Q: The target is the chemotaxis protein CheZ from a Chloroflexota bacterium.

Target sequence: MNTDERSHVISQTFKSTEPGDLKDQLRTASDRLMATLDELVELETAKRSIPPGSEEFVHLAKRIEGLAQAALIHTQRQAELAEDTHQVAGTAAEVGQTIEEIPARAMEIILSEWRAAERQLQAAEPGSPAAMLANADVRRLRDEYRRAQVVAEADTGA

Starting minibinder: NYLYYLIEIFIELVKLFKSGYISKDEFMEYFEKLEKLFENSDDVDFKEEFKDFFDDVSEVIKKQ

Structure prediction before any mutation:
Amino acid sequence: MNTDERSHVISQTFKSTEPGDLKDQLRTASDRLMATLDELVELETAKRSIPPGSEEFVHLAKRIEGLAQAALIHTQRQAELAEDTHQVAGTAAEVGQTIEEIPARAMEIILSEWRAAERQLQAAEPGSPAAMLANADVRRLRDEYRRAQVVAEADTGA
Amino acid sequence: NYLYYLIEIFIELVKLFKSGYISKDEFMEYFEKLEKLFENSDDVDFKEEFKDFFDDVSEVIKKQ
Repeated sequence: MNTDERSHVISQTFKSTEPGDLKDQLRTASDRLMATLDELVELETAKRSIPPGSEEFVHLAKRIEGLAQAALIHTQRQAELAEDTHQVAGTAAEVGQTIEEIPARAMEIILSEWRAAERQLQAAEPGSPAAMLANADVRRLRDEYRRAQVVAEADTGA
Repeated sequence: NYLYYLIEIFIELVKLFKSGYISKDEFMEYFEKLEKLFENSDDVDFKEEFKDFFDDVSEVIKKQ
């Protein structure tokens, strides 16, 4: 560790000790998810040759569900880690943000889309694909709005 | 139940792609695996509804 690490952040967080560790963690998580999805494909294929309702079928179905849940948790952690890396890079300011920076959308547009997603969720049948998509949109848009609000407050408080 | 987990994984992968943390090629690799898992499902109505959604989103991403 030395002044070179501070001075030479050329690609976003991916060449220095700490930012490079985050990128390696994201790559490792991506590789793990890929392997888990491959295992899921193999197990699902094997399950199709087992009589439904048998003890073997039920055991395999539970194993598959556990792996799918684990994959979701890992993917959500990847998304959180990616968001944290974006915030760290923004604080470091010198390299990655100008290359990978995504302009913040107007908060009014985000709020309008959020309200529309809530209306779609209310109109959808519970458990339907439409309800799941609308619920995912609501969660995504709430988080996007919250982040945009933090950025707007930081700009005005400066 | 299990298919709902797959949908949630797909949505999180779209978020990762939009944030720039996985490439288009990586996203398409994940998508192919998810699509195969959906094809193996016996729930025809569920597959039909989500196939259109997956195709629409993947076409948008391919144009990126």

A: Nothing here is measured in a lab; all structures and outcomes are computer predictions.

Q: The first candidate has valine in place of the binder's Ile11, in helix 1, and leucine in place of Asn40, in helix 2. Ile11 has no stable contact, while Asn40's backbone hydrogen-bonds to the target's Arg48. What happens?

A: It scores above the start and becomes the running best. Leu40 keeps the backbone bond and adds contact with the target's Glu44, and Val11 meets the target's Leu111. The binder repositions, gaining salt bridges to the target's Glu108 and Arg115. Added nonpolar contact may help, but neither substitution can be credited alone.

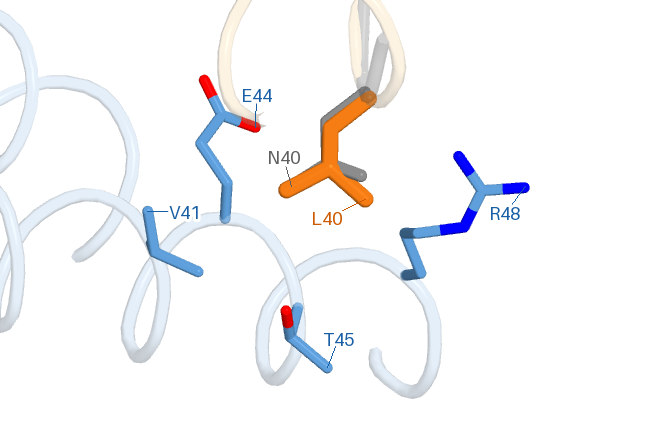
Leucine in place of Asn40 near the target's Glu44 and Arg48, with the old side chain gray, the new one orange and target residues blue. Only one of the repeated predictions is pictured each time, with dashes for its possible hydrogen bonds; some don't hold up in repeat predictions, and the text doesn't count them.

Q: What about aspartate in place of Tyr4, in helix 1, and isoleucine in place of Asp56, in helix 3? Tyr4 lies against the target's Trp114 and hydrogen-bonds to its Glu118; Asp56 sits near its like-charged Glu153.

A: The score holds about level, so neither is kept. Asp4 hydrogen-bonds to the target's Gln122, and Ile56 meets its Arg142, Tyr145 and Arg146. Relief from repulsion may be offset by lost contacts with Trp114 and Leu111.

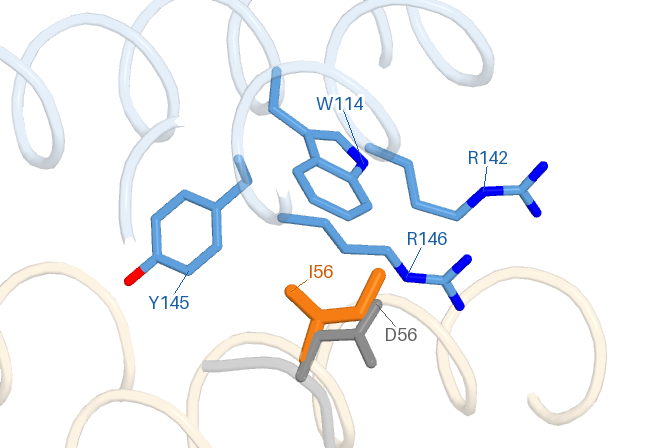
Isoleucine in place of Asp56, with the target's Arg142, Tyr145 and Arg146.

Q: And histidine in place of Ile7, in helix 1, with arginine in place of Lys33, in helix 2? Ile7 touches the target's Leu111 and Trp114; Lys33 lies along its Met34 and Leu37 and forms a salt bridge with Asp38.

A: The predicted effect is negligible, and the running best stands. Arg33 reproduces lysine's contacts, as suits another long, positive side chain. His7 only grazes the target, and the bridges to Glu108 and Arg115 vanish, suggesting they matter little.

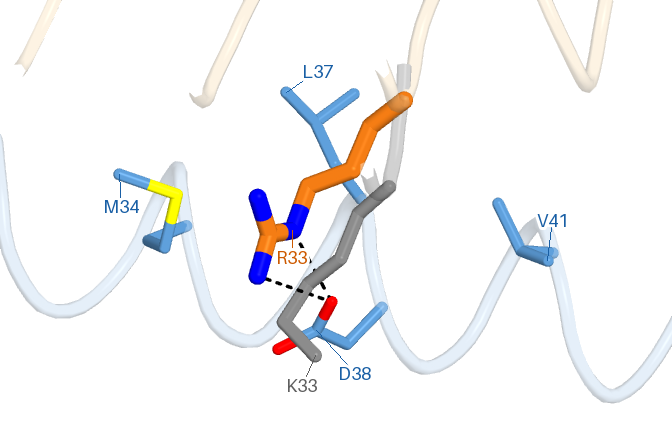
Arginine in place of Lys33, with the target's Met34, Leu37 and Asp38.

Q: In helix 3, how about leucine in place of Phe46 and glutamine in place of Glu48? Phe46 rests on the target's Arg142, and Glu48 brushes its Arg146.

A: This scores even with the running best and is set aside. Neither new residue holds a contact, so this side of helix 3 probably contributes little.

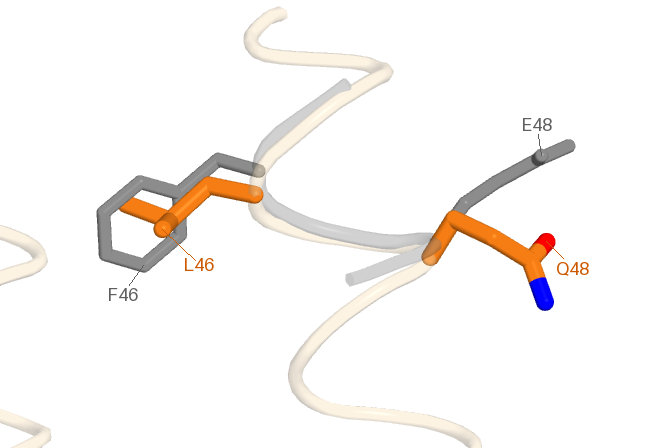
Leucine in place of Phe46 and glutamine in place of Glu48, with no target residue close enough to draw.

Q: Take histidine in place of Tyr4, tryptophan in place of Leu13 and serine in place of Val57. Tyr4 engages the target's Trp114 and Glu118. Leu13, in helix 1, grazes its Leu33 and Thr75, and Val57, in helix 3, its Met107 and Gln149.

A: The candidate scores below the running best. His4 and Ser57 have no stable partners, while Trp13 presses against the target's Leu33 and Leu37. Tyr4 was replaced earlier without cost, so tryptophan's bulk or serine's weaker helix preference are likelier suspects.

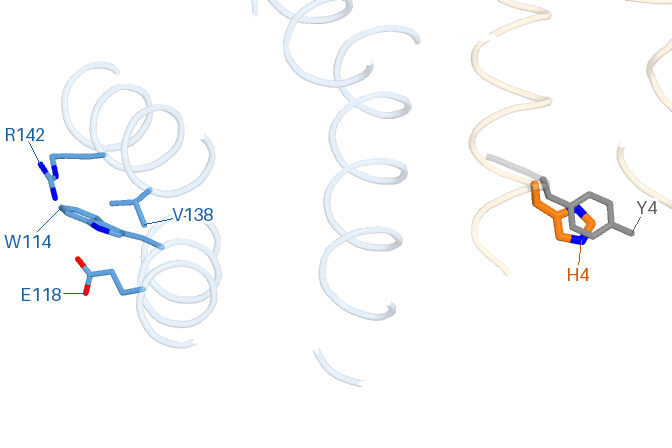
Histidine in place of Tyr4, with the target's Trp114 and Glu118.

Q: What of asparagine in place of Tyr4, with tyrosine in place of Phe53? Tyr4 has those same partners, and Phe53, in helix 3, contacts the target's Met107 and Tyr145.

A: The score hardly moves, and neither is adopted. Asn4 loses contact, while Tyr53 meets the target's Ala106 and Ile109. The ring at position 4 again looks dispensable.

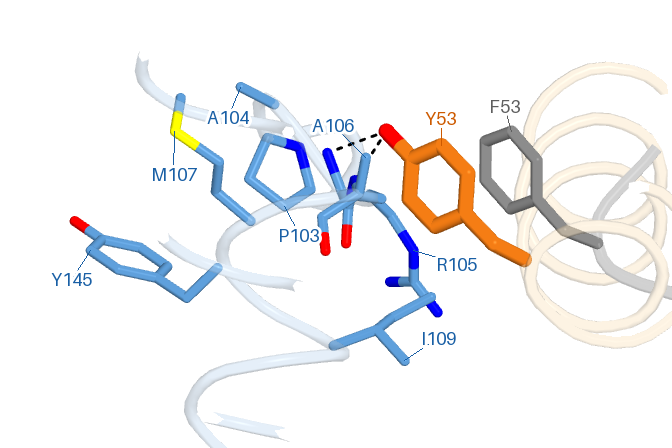
Tyrosine in place of Phe53, with the target's Ala106, Met107, Ile109 and Tyr145.

Q: In helix 1, what comes of arginine in place of Tyr2 and arginine in place of Lys18? Tyr2 hydrogen-bonds to the target's Glu44 and nestles against its Ile64, Glu65 and Ala68. Lys18 skims its Glu101.

A: The predicted effect is negative, so both are dropped. Arg2 gives up the ring's contacts and lands near the target's positive Lys47; Arg18 has no stable partner. Trading a well-seated ring for charge repulsion is the likelier cause.

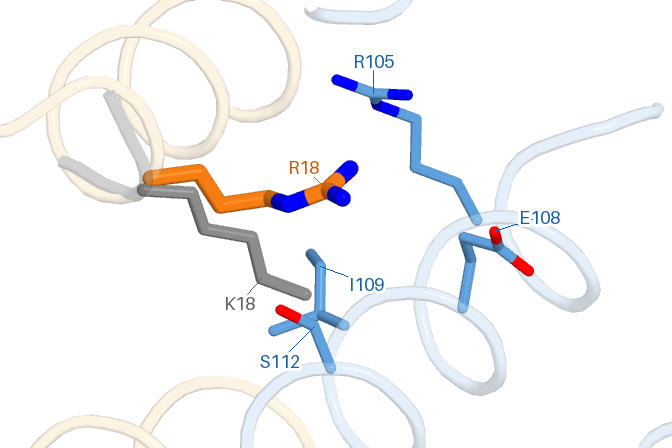
Arginine in place of Lys18, with the target's Arg105, Glu108 and Ile109.

Q: Consider tryptophan in place of Tyr30, in helix 2, and tryptophan in place of Phe46. Tyr30 hydrogen-bonds to the target's Ser30 and covers its Leu33, Met34 and Leu37. Phe46 touches its Arg142.

A: This scores far below the running best. Trp30 keeps the same neighbors without the hydrogen bonds, and Trp46 moves to the target's Leu121. Lost bonding or excess bulk could be responsible, and the two substitutions cannot be separated.

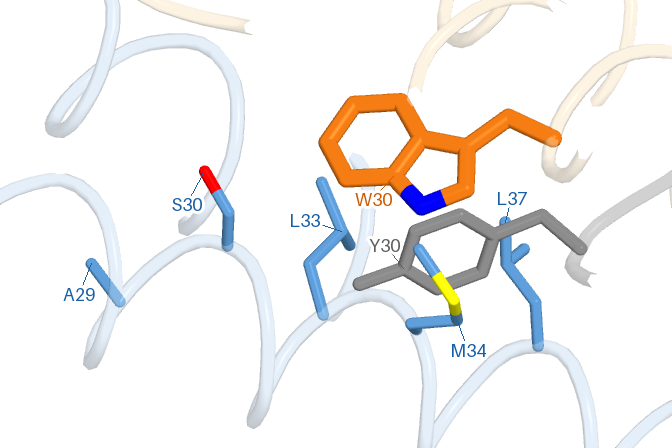
Tryptophan in place of Tyr30, with the target's Ser30, Leu33, Met34 and Leu37.

Q: How about isoleucine in place of Val11, lysine in place of Tyr21 and alanine in place of Val57? Val11 touches the target's Leu111. Tyr21, in the loop after helix 1, contacts its Leu22, Leu26 and Ala82, and Val57 makes only glancing contact.

A: The predicted effect is negative, and none is kept. Ile11 grazes the target's Ala136, Lys21 lies along its Leu26, Ala82, Thr85 and His86, and Ala57 loses contact. Lys21 finds no acidic partner here, but undoing Val11 or shrinking Val57 could equally explain the drop.

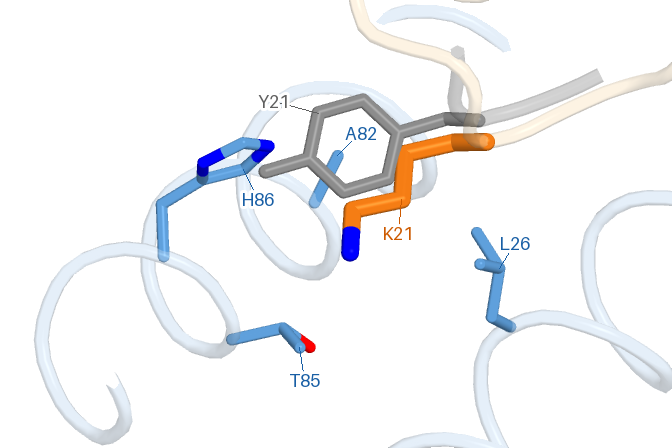
Lysine in place of Tyr21, with the target's Leu26, Ala82, Thr85 and His86.

Q: And arginine in place of Tyr30, with alanine in place of Glu49? Tyr30 bonds to the target's Ser30 beside the nonpolar patch. Glu49, in helix 3, bridges to the target's Arg142 but sits near its Asp143.

A: The predicted effect is neutral, leaving the running best unchanged. Arg30 preserves the Ser30 bonds and the contacts with Met34 and Leu37, so a long hydrogen-bond donor can apparently stand in for tyrosine. Ala49 sheds an attraction and a repulsion, which may cancel.

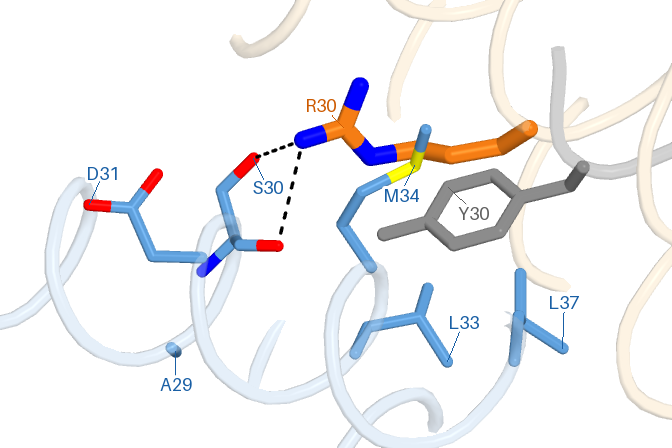
Arginine in place of Tyr30, with the target's Ser30, Met34 and Leu37.

Q: What about isoleucine in place of Glu8, in helix 1, and methionine in place of Ile22, in the loop? Glu8 touches the target's Leu72 and bridges to its Arg115. Ile22 has no stable contact.

A: The candidate scores above the running best and replaces it. Ile8 contacts the target's Leu72 and Asp137, while Met22 brushes its Gln78. As the binder resettles, its Tyr5 and Tyr30 gain hydrogen bonds to the target's Gln69 and Gln78, respectively. A nonpolar side chain plausibly suits Leu72 better, though its share is not isolated.

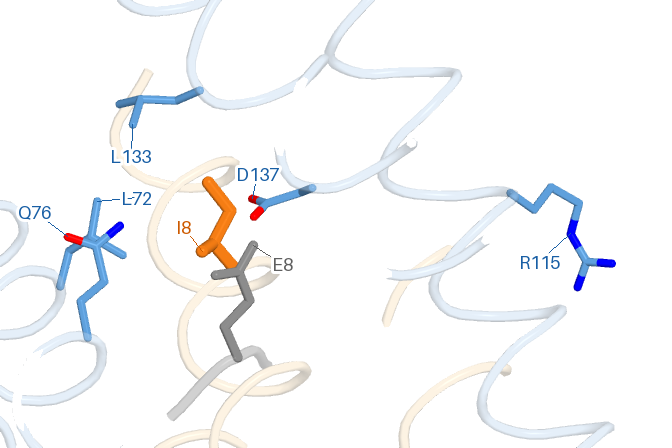
Isoleucine in place of Glu8, with the target's Leu72, Arg115 and Asp137.

Q: In helix 1, what follows from serine in place of Ile9 and glutamine in place of Leu16? Ile9 contacts the target's Ala71, Leu72 and Thr75, and Leu16 its Gln78.

A: The predicted effect is positive, and both enter the running best. Ser9 touches just Thr75, and Gln16 meets the target's Ala79. The binder's Leu13 now settles against the target's Leu33 and Thr75, although Tyr30 loses a bond to Ser30. A smaller residue at position 9 may let the helix seat better.

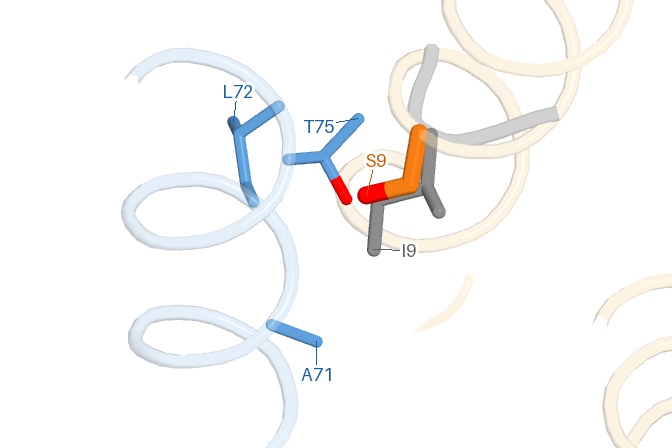
Serine in place of Ile9, with the target's Ala71, Leu72 and Thr75.

Q: Take isoleucine in place of Glu12, in helix 1, and isoleucine in place of Asp56. Glu12 touches the target's Thr75 and lies near its like-charged Glu144. Asp56 now has no stable partner.

A: The score is essentially unchanged, and neither is retained. Ile12 keeps the Thr75 contact, and Ile56 stays clear of the target. The repulsion removed was perhaps weak.

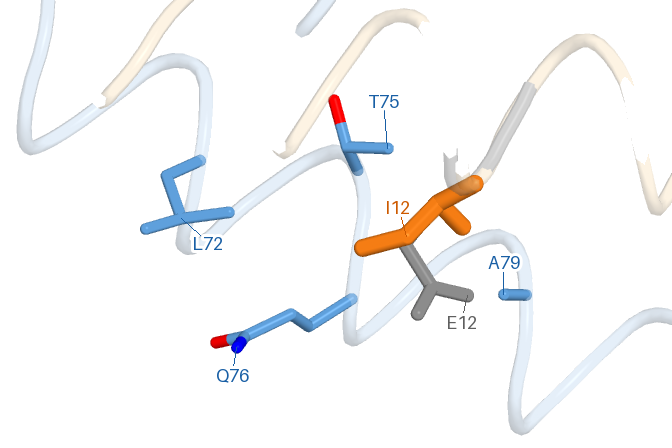
Isoleucine in place of Glu12, with the target's Leu72, Thr75 and Gln76.

Q: And alanine in place of Val11, with arginine in place of Lys33? Val11 currently lacks stable contact, while Lys33 still meets the target's Met34, Leu37 and Asp38.

A: It scores alongside the running best, which stays. Ala11 has no partner either, and Arg33 again preserves the salt bridge. Either positive side chain seems to serve.

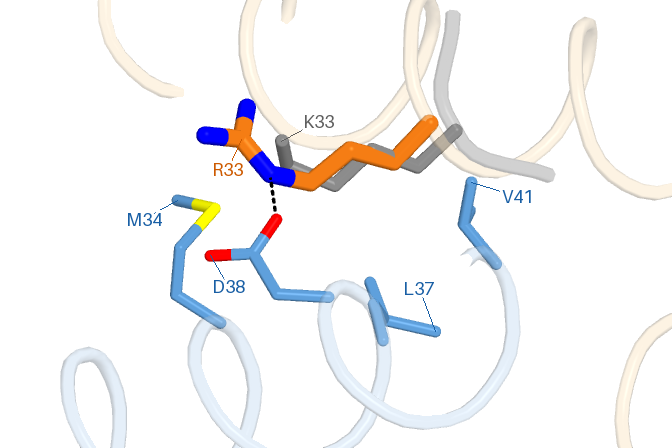
Arginine in place of Lys33, with the target's Met34, Leu37 and Asp38.

Q: What of glutamate in place of Tyr4, alanine in place of Ser9 and alanine in place of Lys18? Ser9 touches the target's Thr75, while Tyr4 and Lys18 only brush its Gln120 and Glu101, respectively.

A: The predicted effect is neutral, so none carries forward. Ala9 contacts the target's Leu72 and Thr75; the other two have no stable partners. Position 9 appears to accept a small residue with or without a hydroxyl.

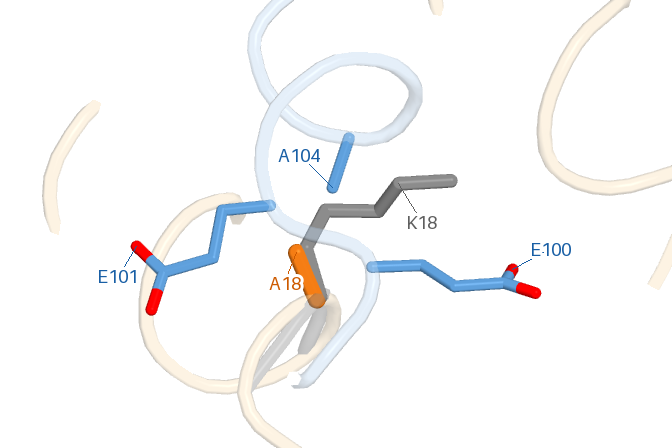
Alanine in place of Lys18, with the target's Glu100, Glu101 and Ala104.

Q: How about tyrosine in place of Glu12 and tyrosine in place of Phe50? Glu12 sits by the target's Thr75 and Glu144, and Phe50, in helix 3, has no stable contact.

A: The score stays about the same, and both are left behind. Tyr12 reaches the target's Thr75 and Gln76, while Tyr50 finds no partner. The binder's Leu13 loses the target's Leu33, possibly offsetting the added contact.

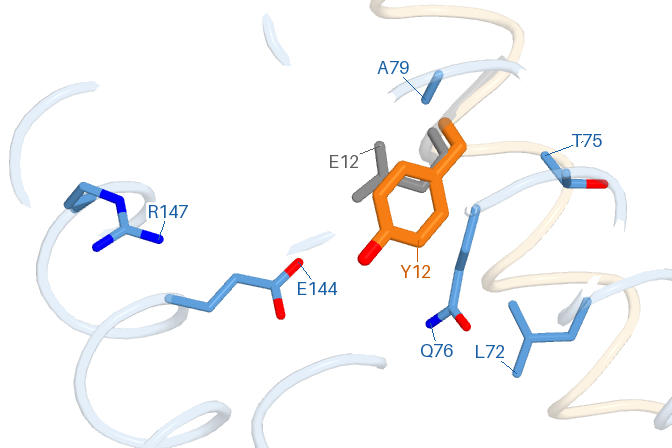
Tyrosine in place of Glu12, with the target's Thr75, Gln76 and Glu144.

Q: In helix 2, consider phenylalanine in place of Tyr30 and tyrosine in place of Lys33. Both old residues touch the target's Met34 and Leu37; Tyr30 also hydrogen-bonds to its Gln78, and Lys33 bridges to its Asp38.

A: This scores below the running best and is discarded. Phe30 still covers the nonpolar patch but cannot make the hydrogen bond, and Tyr33 offers Asp38 only an uncharged one. Either polar loss could account for the decline.

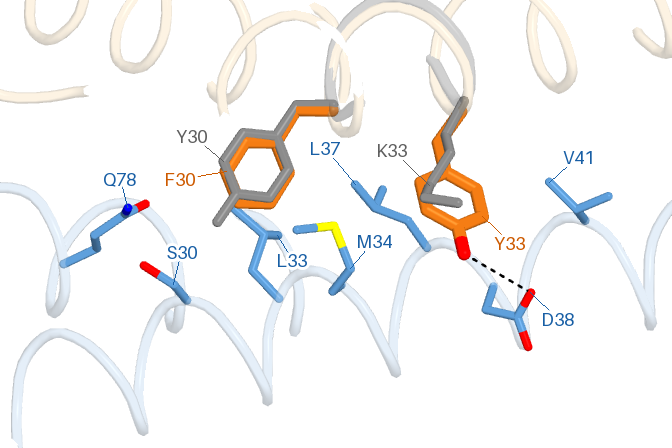
Phenylalanine in place of Tyr30 and tyrosine in place of Lys33, with the target's Met34, Leu37, Asp38 and Gln78.

Q: What about isoleucine in place of Glu12, alanine in place of Lys18 and lysine in place of Tyr21? Glu12 sits by the target's Thr75 and Glu144, and Lys18 skims its Glu101. Tyr21 now contacts its Ala82, Glu83, His86 and Val95.

A: The predicted effect is positive, making this the running best. Lys21 forms a salt bridge with the target's Glu83 and touches its His86. Ile12 keeps Thr75, Ala18 grazes the target's Ile99, and Tyr30 loses its Gln78 bond. Ile12 and Ala18 each appeared in neutral candidates, which points, without proof, to the new bridge. The earlier Lys21 candidate lacked it.

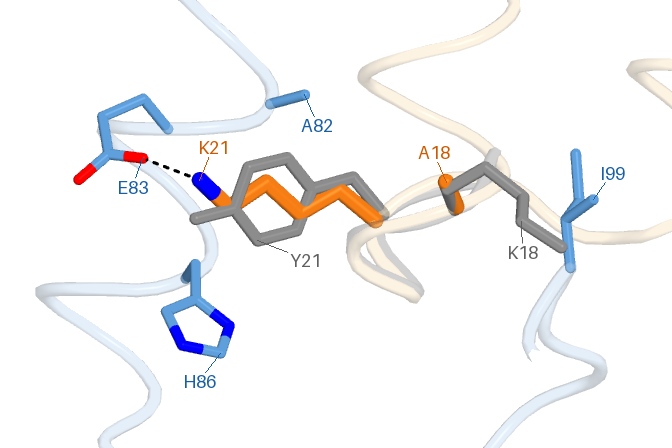
Lysine in place of Tyr21 and alanine in place of Lys18, with the target's Glu83, His86 and Ile99.

Q: And tyrosine in place of Phe17, in helix 1, with methionine in place of Val60, in helix 3? Neither old residue has a stable target contact.

A: It scores level with the running best, so neither is kept. Both new residues reach the target's loop residue Ile99, but the binder's Lys15 comes near its positive Arg147, perhaps canceling any benefit.

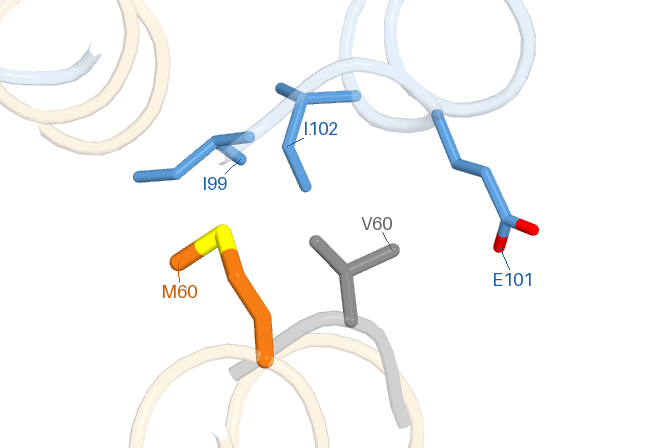
Methionine in place of Val60, with the target's Ile99, Glu101 and Ile102.

Q: Which design is best overall?

A: The one carrying Ile8, Ser9, Val11, Ile12, Gln16, Ala18, Lys21, Met22 and Leu40. It scores far above the start, and its interface is predicted with confidence.

Final sequence: NYLYYLIISFVILVKQFASGKMSKDEFMEYFEKLEKLFELSDDVDFKEEFKDFFDDVSEVIKKQ

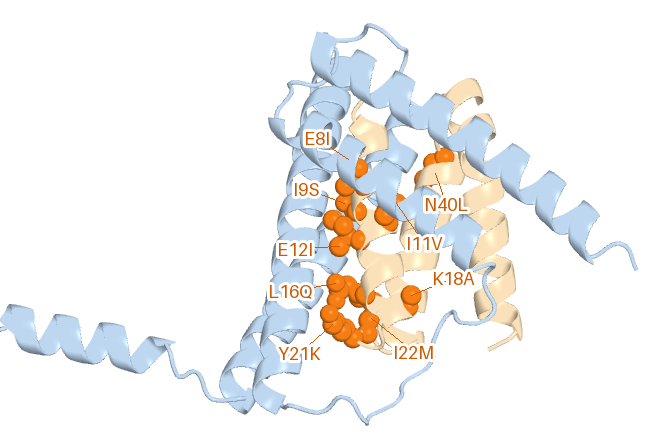
The whole final complex, with the target pale blue, the binder pale orange and side chains that differ from the start as orange spheres.

Q: What does this target want from a binder?

A: The predictions favor two helices laid along its helical surface. On binder helix 1, Tyr2 and Tyr5 cover the target's Ala68 and hydrogen-bond to its Glu44 and Gln69, respectively. They favor nonpolar Ile8 against the target's Leu72, and a small residue at position 9 beside its Thr75, which Ile12 and Leu13 also touch. In the loop, lysine at 21 looks useful when it reaches the target's Glu83.

On helix 2, position 30 accepts tyrosine or arginine, and position 33 lysine or arginine facing the target's Asp38. The binder's Leu34, Leu37 and Leu40 continue the contact along the target's Leu37, Leu40, Val41 and Glu44. On helix 3, Phe50 and Phe53 meet the target's Trp114, though that side's contacts vary and seem less important.

The predictions argue against arginine at binder position 2, tryptophan at 13, 30 or 46, shrinking Val57, and removing Tyr30's hydroxyl together with the charge at 33. Each of these warnings comes from combined substitutions, so the blame on any single residue remains an inference.